Biochemist: The target is a tail fiber assembly protein from Serratia: MIMKNLKNLKQYTPNEPALGTTVAYLRDEGGNDWYESQKDFSADTVKVAYDADGIIWAVARDVSMLWPINLSVAEVSEKSAPRKLSDTGTWVFNDEKIIPRTYTKEEYKAQAQAQKELLLDEANKKPRLGKLN

The starting nanobody, numbered sequentially along its chain, is: QVQLQESGGGLVQAGGSLRLSCAVSGSSFIIRLMDWYRQAPGKQRELVASLSSDGSTDYADSVKGRFTITRDNAKNTVYLQMNSLKPEDTAVYYCHAIVRESDRPGLHRLYWGQGTQVTVSS

Co-folded model of the target and the binder:
Amino acid sequence: MIMKNLKNLKQYTPNEPALGTTVAYLRDEGGNDWYESQKDFSADTVKVAYDADGIIWAVARDVSMLWPINLSVAEVSEKSAPRKLSDTGTWVFNDEKIIPRTYTKEEYKAQAQAQKELLLDEANKKPRLGKLN
Amino acid sequence: QVQLQESGGGLVQAGGSLRLSCAVSGSSFIIRLMDWYRQAPGKQRELVASLSSDGSTDYADSVKGRFTITRDNAKNTVYLQMNSLKPEDTAVYYCHAIVRESDRPGLHRLYWGQGTQVTVSS
Repeated sequence: MIMKNLKNLKQYTPNEPALGTTVAYLRDEGGNDWYESQKDFSADTVKVAYDADGIIWAVARDVSMLWPINLSVAEVSEKSAPRKLSDTGTWVFNDEKIIPRTYTKEEYKAQAQAQKELLLDEANKKPRLGKLN
Repeated sequence: QVQLQESGGGLVQAGGSLRLSCAVSGSSFIIRLMDWYRQAPGKQRELVASLSSDGSTDYADSVKGRFTITRDNAKNTVYLQMNSLKPEDTAVYYCHAIVRESDRPGLHRLYWGQGTQVTVSS
């Protein structure tokens, strides 16, 4: 059984659109149509749409619920899918596995500075004069 | 089936503002993308503003800072707030959507509105 991994789906206009001219079509980098390729995915796997860095932006069990424009789509067994898997940019598809995203030191510094600024903004919004009521 | 209905076009003086609306109606659909396009006489239709289902927006360089796309999810309606209008903004404005309908095999369809005229006088 082959786990499917469709790379770099892009919108295209087929020469003879099998599903009609009002349908939006995608194809992967090998020229495989997205609607035809959906048939090759297992019904009981987890499907993930991921970007060029492997970051996951969509998750579904029903592959037809995905619109993976400018993304790749892979499937993993349900057992291999982390319990906390989400589509919020914190998970990566790498070498047939889903793993937590790691950040560079620069990215961690930026995250820490942004959090510090949020906390300072919240502190500055607390009205000292509001306690006079 | 899904229908897109634009409203809010009209004649306005340069420097003025207009707000366009695009209401989406129909049964059993998920909206993946809502866009505004425009087409001036003798020119190709061009993308103006785009709003993805995750809330991210994109704008043509010619309208950045002047136009704002927003959505009211409860009404399935997208808006285009157009400020500081210029004669160059004169065009027919079209609402466009990519929509997943609840049919087999779960097709994604392209929908266009009928267009609404915006005319900016000097």

Structural biologist: All structures and shifts in binding here are predicted, not measured.

Biochemist: Should I expect Asp54→Tyr/Leu110→Phe to boost binding?

Structural biologist: Yes, a boost is likely. In CDR2, Asp54 has no steady contact, whereas tyrosine lies against the target's Trp57 and Leu71. In CDR3, Phe110 keeps leucine's backbone hydrogen bond to target Thr22 and its packing on Val23 and Ala24, and also covers Thr21 and Thr22. The extra buried surface plausibly outweighs a hydrogen bond lost between binder Arg100 and target Ser64. This becomes the working design.

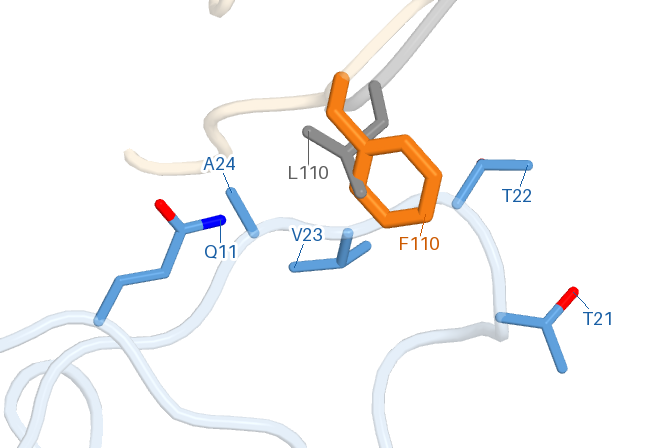
Leu110→Phe beside target Thr21 through Ala24, with the old side chain gray, the new one orange and the target blue. Dashes in these pictures mark polar contacts in a single prediction; some don't hold up in repeat predictions, and the text doesn't count them.

Biochemist: Is Tyr54→Phe/His108→Asp harmful or helpful to the complex?

Structural biologist: Very harmful, by prediction. No reliable binding arrangement emerges, so the new contacts are unknown. In CDR3, His108 rests on target Trp67 while its backbone hydrogen-bonds to Ala24 and Tyr35. A carboxylate may be costly to bury there, though Tyr54 loses its hydroxyl at the same time.

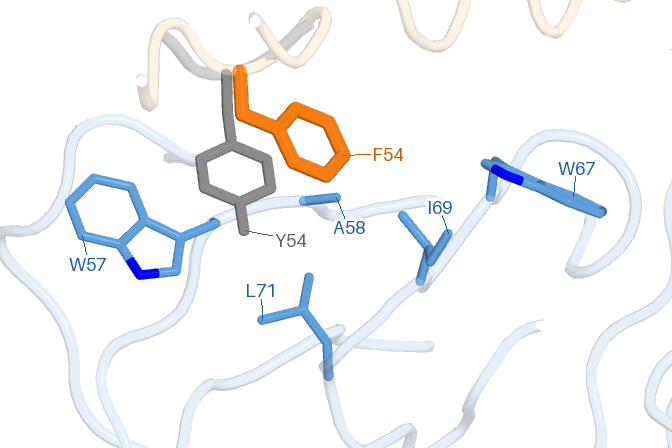
Tyr54→Phe overlaid on the working design's pose, near target Trp57 and Leu71.

Biochemist: Would Leu107→Tyr/His108→Arg/Arg109→Trp be preferred over the working design?

Structural biologist: No, the working design is expected to bind far better. These consecutive CDR3 residues meet the target's Leu19, Tyr35, Trp67, Thr22 and Val23, and the variant has no convincing placement. Bulkier side chains and a charge beside Trp67 could disrupt the whole stretch.

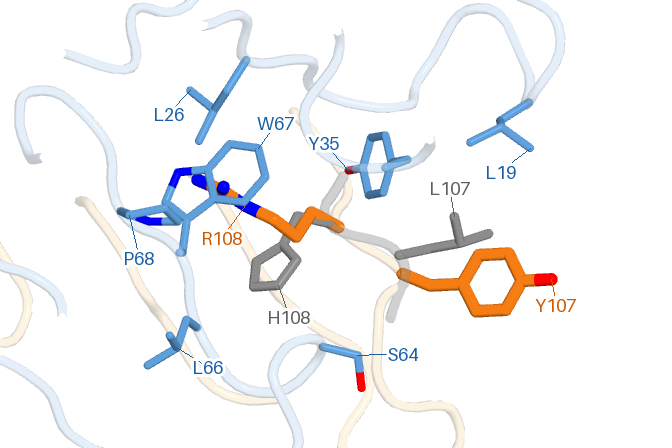
His108→Arg and Leu107→Tyr overlaid on the working design's pose, near target Leu19, Tyr35 and Trp67.

Biochemist: Will the target be bound less tightly after Arg32→Leu/Arg100→Phe/His108→Phe?

Structural biologist: Yes, much less tightly in the prediction. In CDR1, Leu32 still touches target Trp67 but cannot make arginine's hydrogen bond to the Met65 backbone. Phe100 stays against Met65, and Phe108 keeps its backbone bonds while adding packing on target Tyr35 and Leu66. Removing both arginines may be costly, but the contacts hardly explain so large a fall.

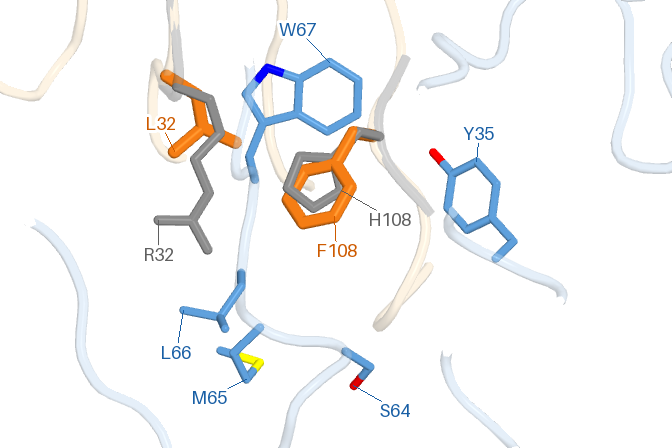
His108→Phe and Arg32→Leu with target Tyr35, Met65, Leu66 and Trp67.

Biochemist: Should I expect a boost from Tyr54→Phe/Leu107→Tyr/Phe110→Leu?

Structural biologist: No, expect a decline. Phe54 and Tyr107 keep their predecessors' partners, but Leu110 gives up the packing on target Thr21 and Thr22. Binder Arg109 also stops packing on Thr22, although Arg100 regains its bond to target Ser64. Thinner coverage of the threonine loop is a plausible cause.

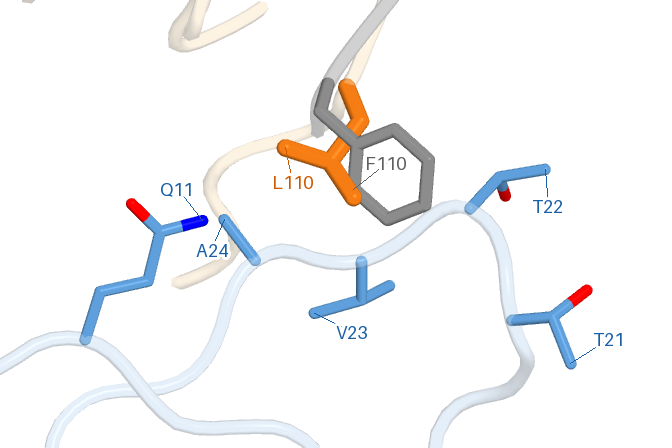
Phe110→Leu beside target Thr21, Thr22, Val23 and Ala24.

Biochemist: Does Tyr54→Asn/Leu107→Ile/His108→Tyr harm or help?

Structural biologist: It is predicted to harm. Asn54 holds on to target Trp57 but loses Leu71, and Ile107 trades target Leu19 for Val23 while keeping Tyr35. Tyr108 adds hydrogen bonds to the target's Ser64 and Met65 backbone, yet the combination still falls behind. Such bonds may gain little, since they replace bonds to water.

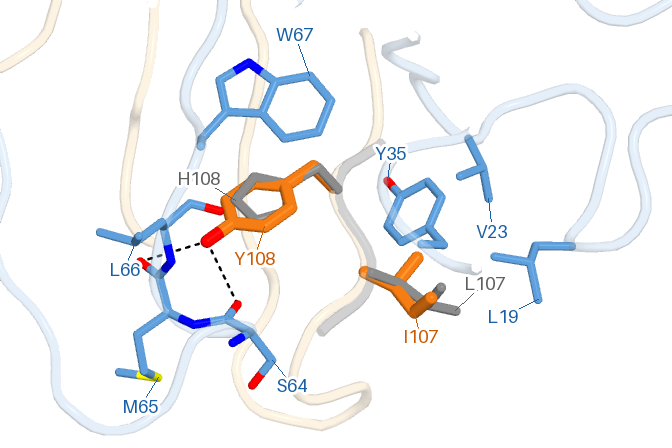
His108→Tyr and Leu107→Ile near target Leu19, Val23, Tyr35, Ser64 and Met65.

Biochemist: Would Arg100→Phe/Arg109→Asn engage the target better than the working design?

Structural biologist: No, the working design should bind much better, and the variant cannot be positioned with confidence. Arg100 lies on target Met65, while Arg109 hydrogen-bonds to Thr22 and packs there and on Val23. Arginine offers both a long nonpolar stem and a polar tip, a combination neither replacement has. Both designs containing Phe100 fare very poorly, though neither isolates it.

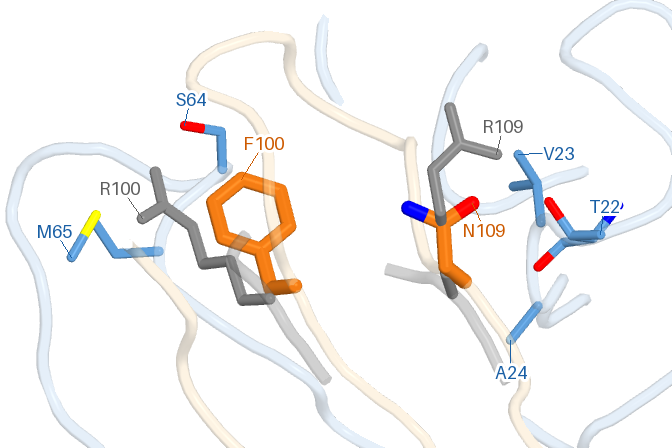
Arg100→Phe and Arg109→Asn overlaid on the working design's pose, near target Thr22, Val23 and Met65.

Biochemist: Will binding be less tight after Arg32→Ser/Phe110→Arg?

Structural biologist: Yes, far less tight by prediction, with no trustworthy model of the complex. Serine is probably too short to bridge target Met65 and Trp67 as Arg32 does, and arginine puts a charge where Phe110 covers the uncharged stretch from Thr21 to Ala24. Either could be responsible.

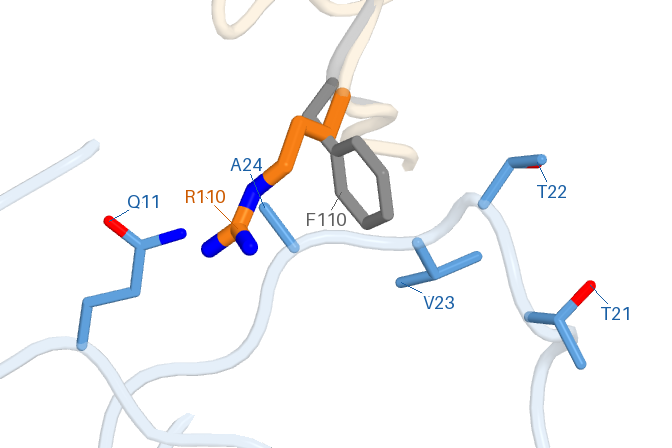
Phe110→Arg overlaid on the working design's pose, beside target Thr21 through Ala24.

Biochemist: Should Ile98→Val/His108→Met/Arg109→His boost binding?

Structural biologist: Yes, a gain is likely. In CDR3, Val98 still sits on target Ala24 and Trp67, and Met108 preserves histidine's backbone bonds and Trp67 contact. His109 loses the hydrogen bond to target Thr22 but packs as before. Elsewhere, binder Leu33 now meets target Ile69, and binder Tyr54 reaches Trp67. Flexible methionine and smaller valine may let the surfaces settle together, though no single change can be credited. This is the new working design.

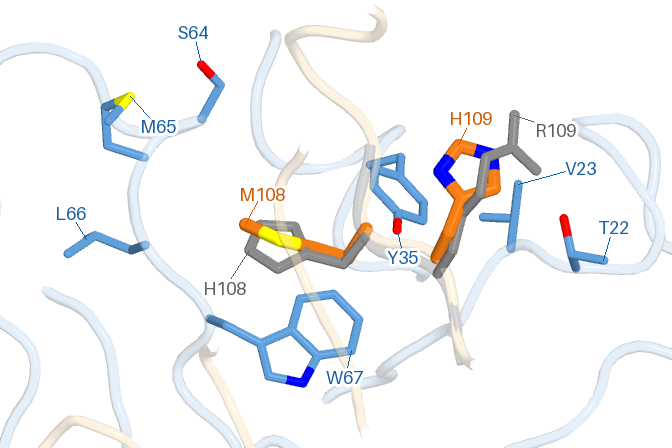
His108→Met and Arg109→His with target Thr22, Val23, Tyr35 and Trp67.

Biochemist: Is Arg32→His/Tyr54→Trp harmful or helpful?

Structural biologist: Neither; the prediction is roughly neutral. His32 keeps target Trp67 but loses the bond to Met65. Tyr54 by now packs on target Trp57, Ala58, Trp67 and Leu71 and hydrogen-bonds to the Trp67 backbone; tryptophan retains only Trp57 and Leu71. The nanobody also shifts on the target, and the contacts don't explain why these losses cost so little. The working design stays.

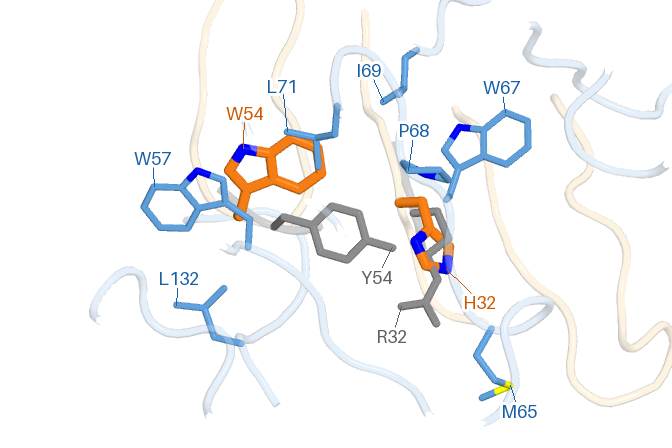
Tyr54→Trp and Arg32→His near target Trp57, Met65, Trp67 and Leu71.

Biochemist: Would Arg32→Leu/Leu107→Ser/Phe110→Ser be preferred over the working design?

Structural biologist: No, the working design is predicted to bind better. Leu32 again lacks the bond to target Met65, and Ser107 keeps Val23 and Tyr35 but loses Leu19. Ser110 retains only its backbone bond to target Thr22. The backbone pairing thus survives, but the small polar side chains probably bury too little surface around it.

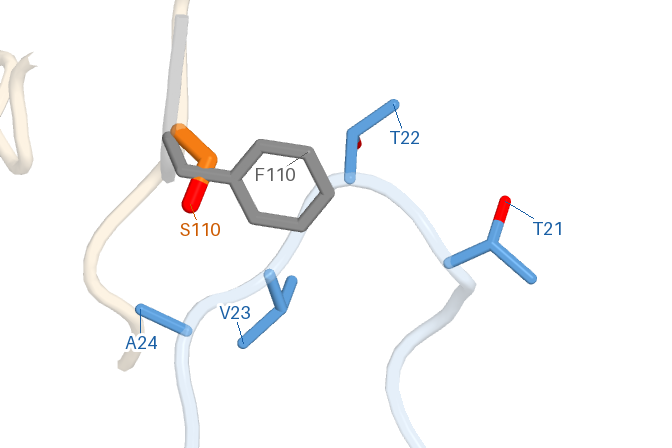
Phe110→Ser beside target Thr21, Thr22, Val23 and Ala24.

Biochemist: Will the target be held less tightly after Ser53→Glu/Met108→Lys?

Structural biologist: Yes, a large weakening is predicted, and the binding arrangement becomes uncertain. Ser53, in CDR2, has no steady contact, while Met108 lies on target Trp67, so I suspect the lysine. Aspartate, arginine and lysine at 108 all accompany the loss of a reliable pose, suggesting that this site resists charge, although each comes with other changes.

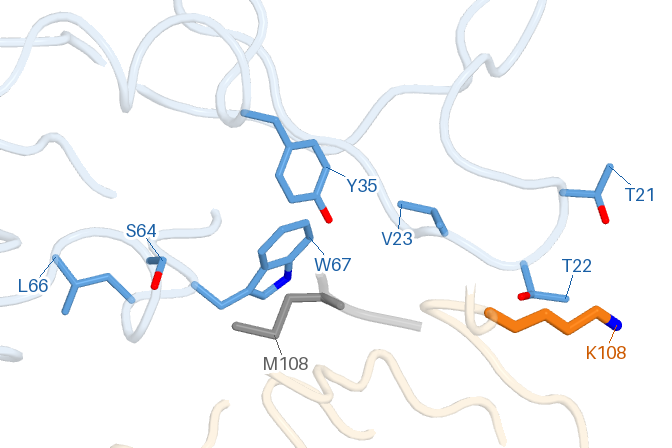
Met108→Lys overlaid on the working design's pose, near target Tyr35, Leu66 and Trp67.

Biochemist: Should I expect Leu33→Val/Tyr54→Val to boost binding?

Structural biologist: No, expect essentially no change. In CDR1, Val33 meets target Ile69 just as leucine does. Val54 keeps only target Trp57, shedding tyrosine's other packing and its hydrogen bond. Those extra contacts seem dispensable here, and a modest nonpolar side chain may suffice. The working design is kept.

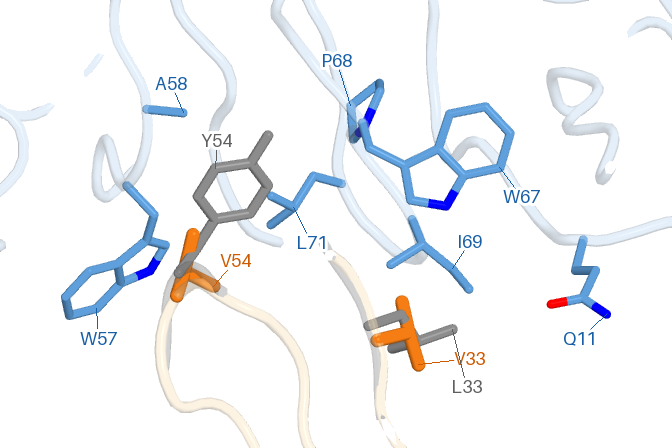
Tyr54→Val and Leu33→Val near target Trp57, Trp67, Ile69 and Leu71.

Biochemist: Is Arg100→Lys/Gly106→Glu harmful or helpful to the complex?

Structural biologist: Harmful, according to the prediction. Lys100 keeps the charge and the contact with target Met65, but not the Ser64 backbone bond that Arg100 makes in this working design. In CDR3, Gly106 only grazes target Tyr35 and Ser64, and glutamate merely brushes Tyr35. The cost could lie in losing arginine's broad bonding tip or glycine's backbone freedom.

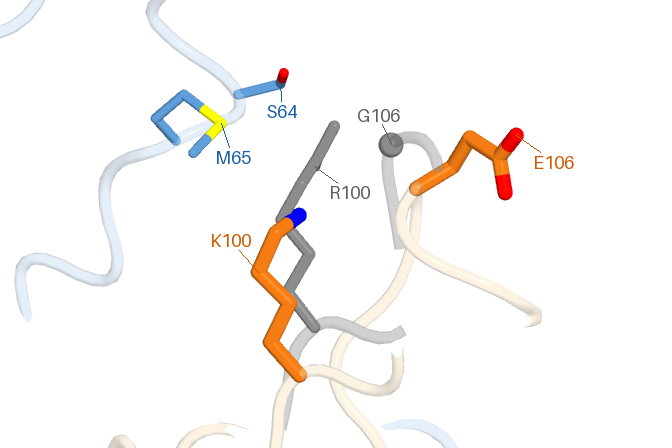
Arg100→Lys and Gly106→Glu with target Ser64 and Met65.

Biochemist: Would Ile31→Thr/Arg32→Gly/Ser53→Arg be preferred for engaging the target?

Structural biologist: No, the working design should bind better. Binder positions 31 and 53 make no lasting contact before or after. Gly32 loses the bond to target Met65 and scarcely reaches Trp67. Since His32 also lacks that bond in a neutral design, the missing packing or a looser CDR1 is the likelier explanation.

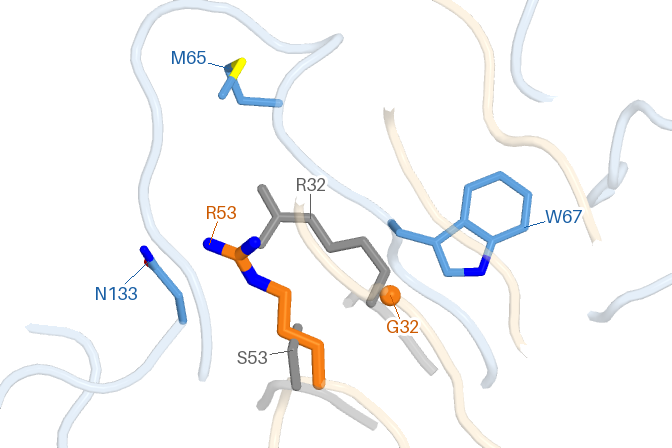
Arg32→Gly and Ser53→Arg with target Met65, Trp67 and Asn133.

Biochemist: Which design is best overall?

Structural biologist: The one carrying Asp54→Tyr/Ile98→Val/His108→Met/Arg109→His/Leu110→Phe. It is predicted to bind far better than the start, with a confidently modelled interface.

Its sequence is: QVQLQESGGGLVQAGGSLRLSCAVSGSSFIIRLMDWYRQAPGKQRELVASLSSYGSTDYADSVKGRFTITRDNAKNTVYLQMNSLKPEDTAVYYCHAVVRESDRPGLMHFYWGQGTQVTVSS

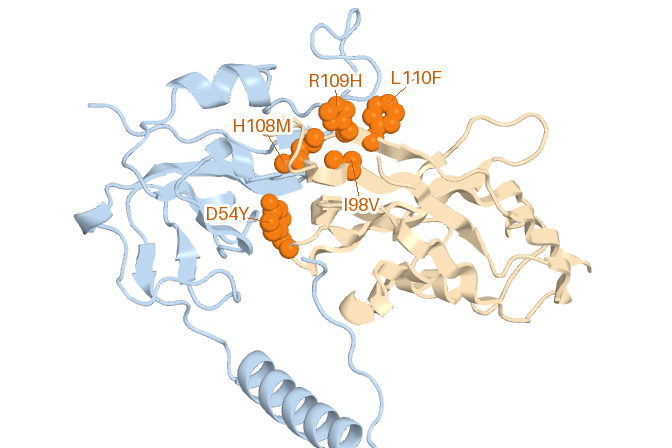
The whole final complex, with the target pale blue, the binder pale orange and side chains that differ from the start as orange spheres.

Biochemist: What does this target want from a binder?

Structural biologist: The predictions favor a CDR3 whose backbone pairs with the target, at 108 with Ala24 and Tyr35 and at 110 with Thr22, surrounded by largely nonpolar packing. That means phenylalanine at 110 over target Thr21 through Ala24, flexible, uncharged methionine at 108 on Trp67, and leucine at 107 reaching Leu19. Valine at 98 and histidine at 109 fit alongside them.

They also favor binder Arg100 beside target Ser64 and Met65, and a substantial side chain at 32, arginine or perhaps histidine, against Trp67. Position 54 appears to want nonpolar contact with target Trp57, with tyrosine, tryptophan and valine all in comparable designs, while leucine or valine at 33 covers Ile69.

They disfavor charge at 108 or 110, phenylalanine at 100, and very small side chains at 32, 107 or 110. Because every design combines changes, each of these preferences remains an inference.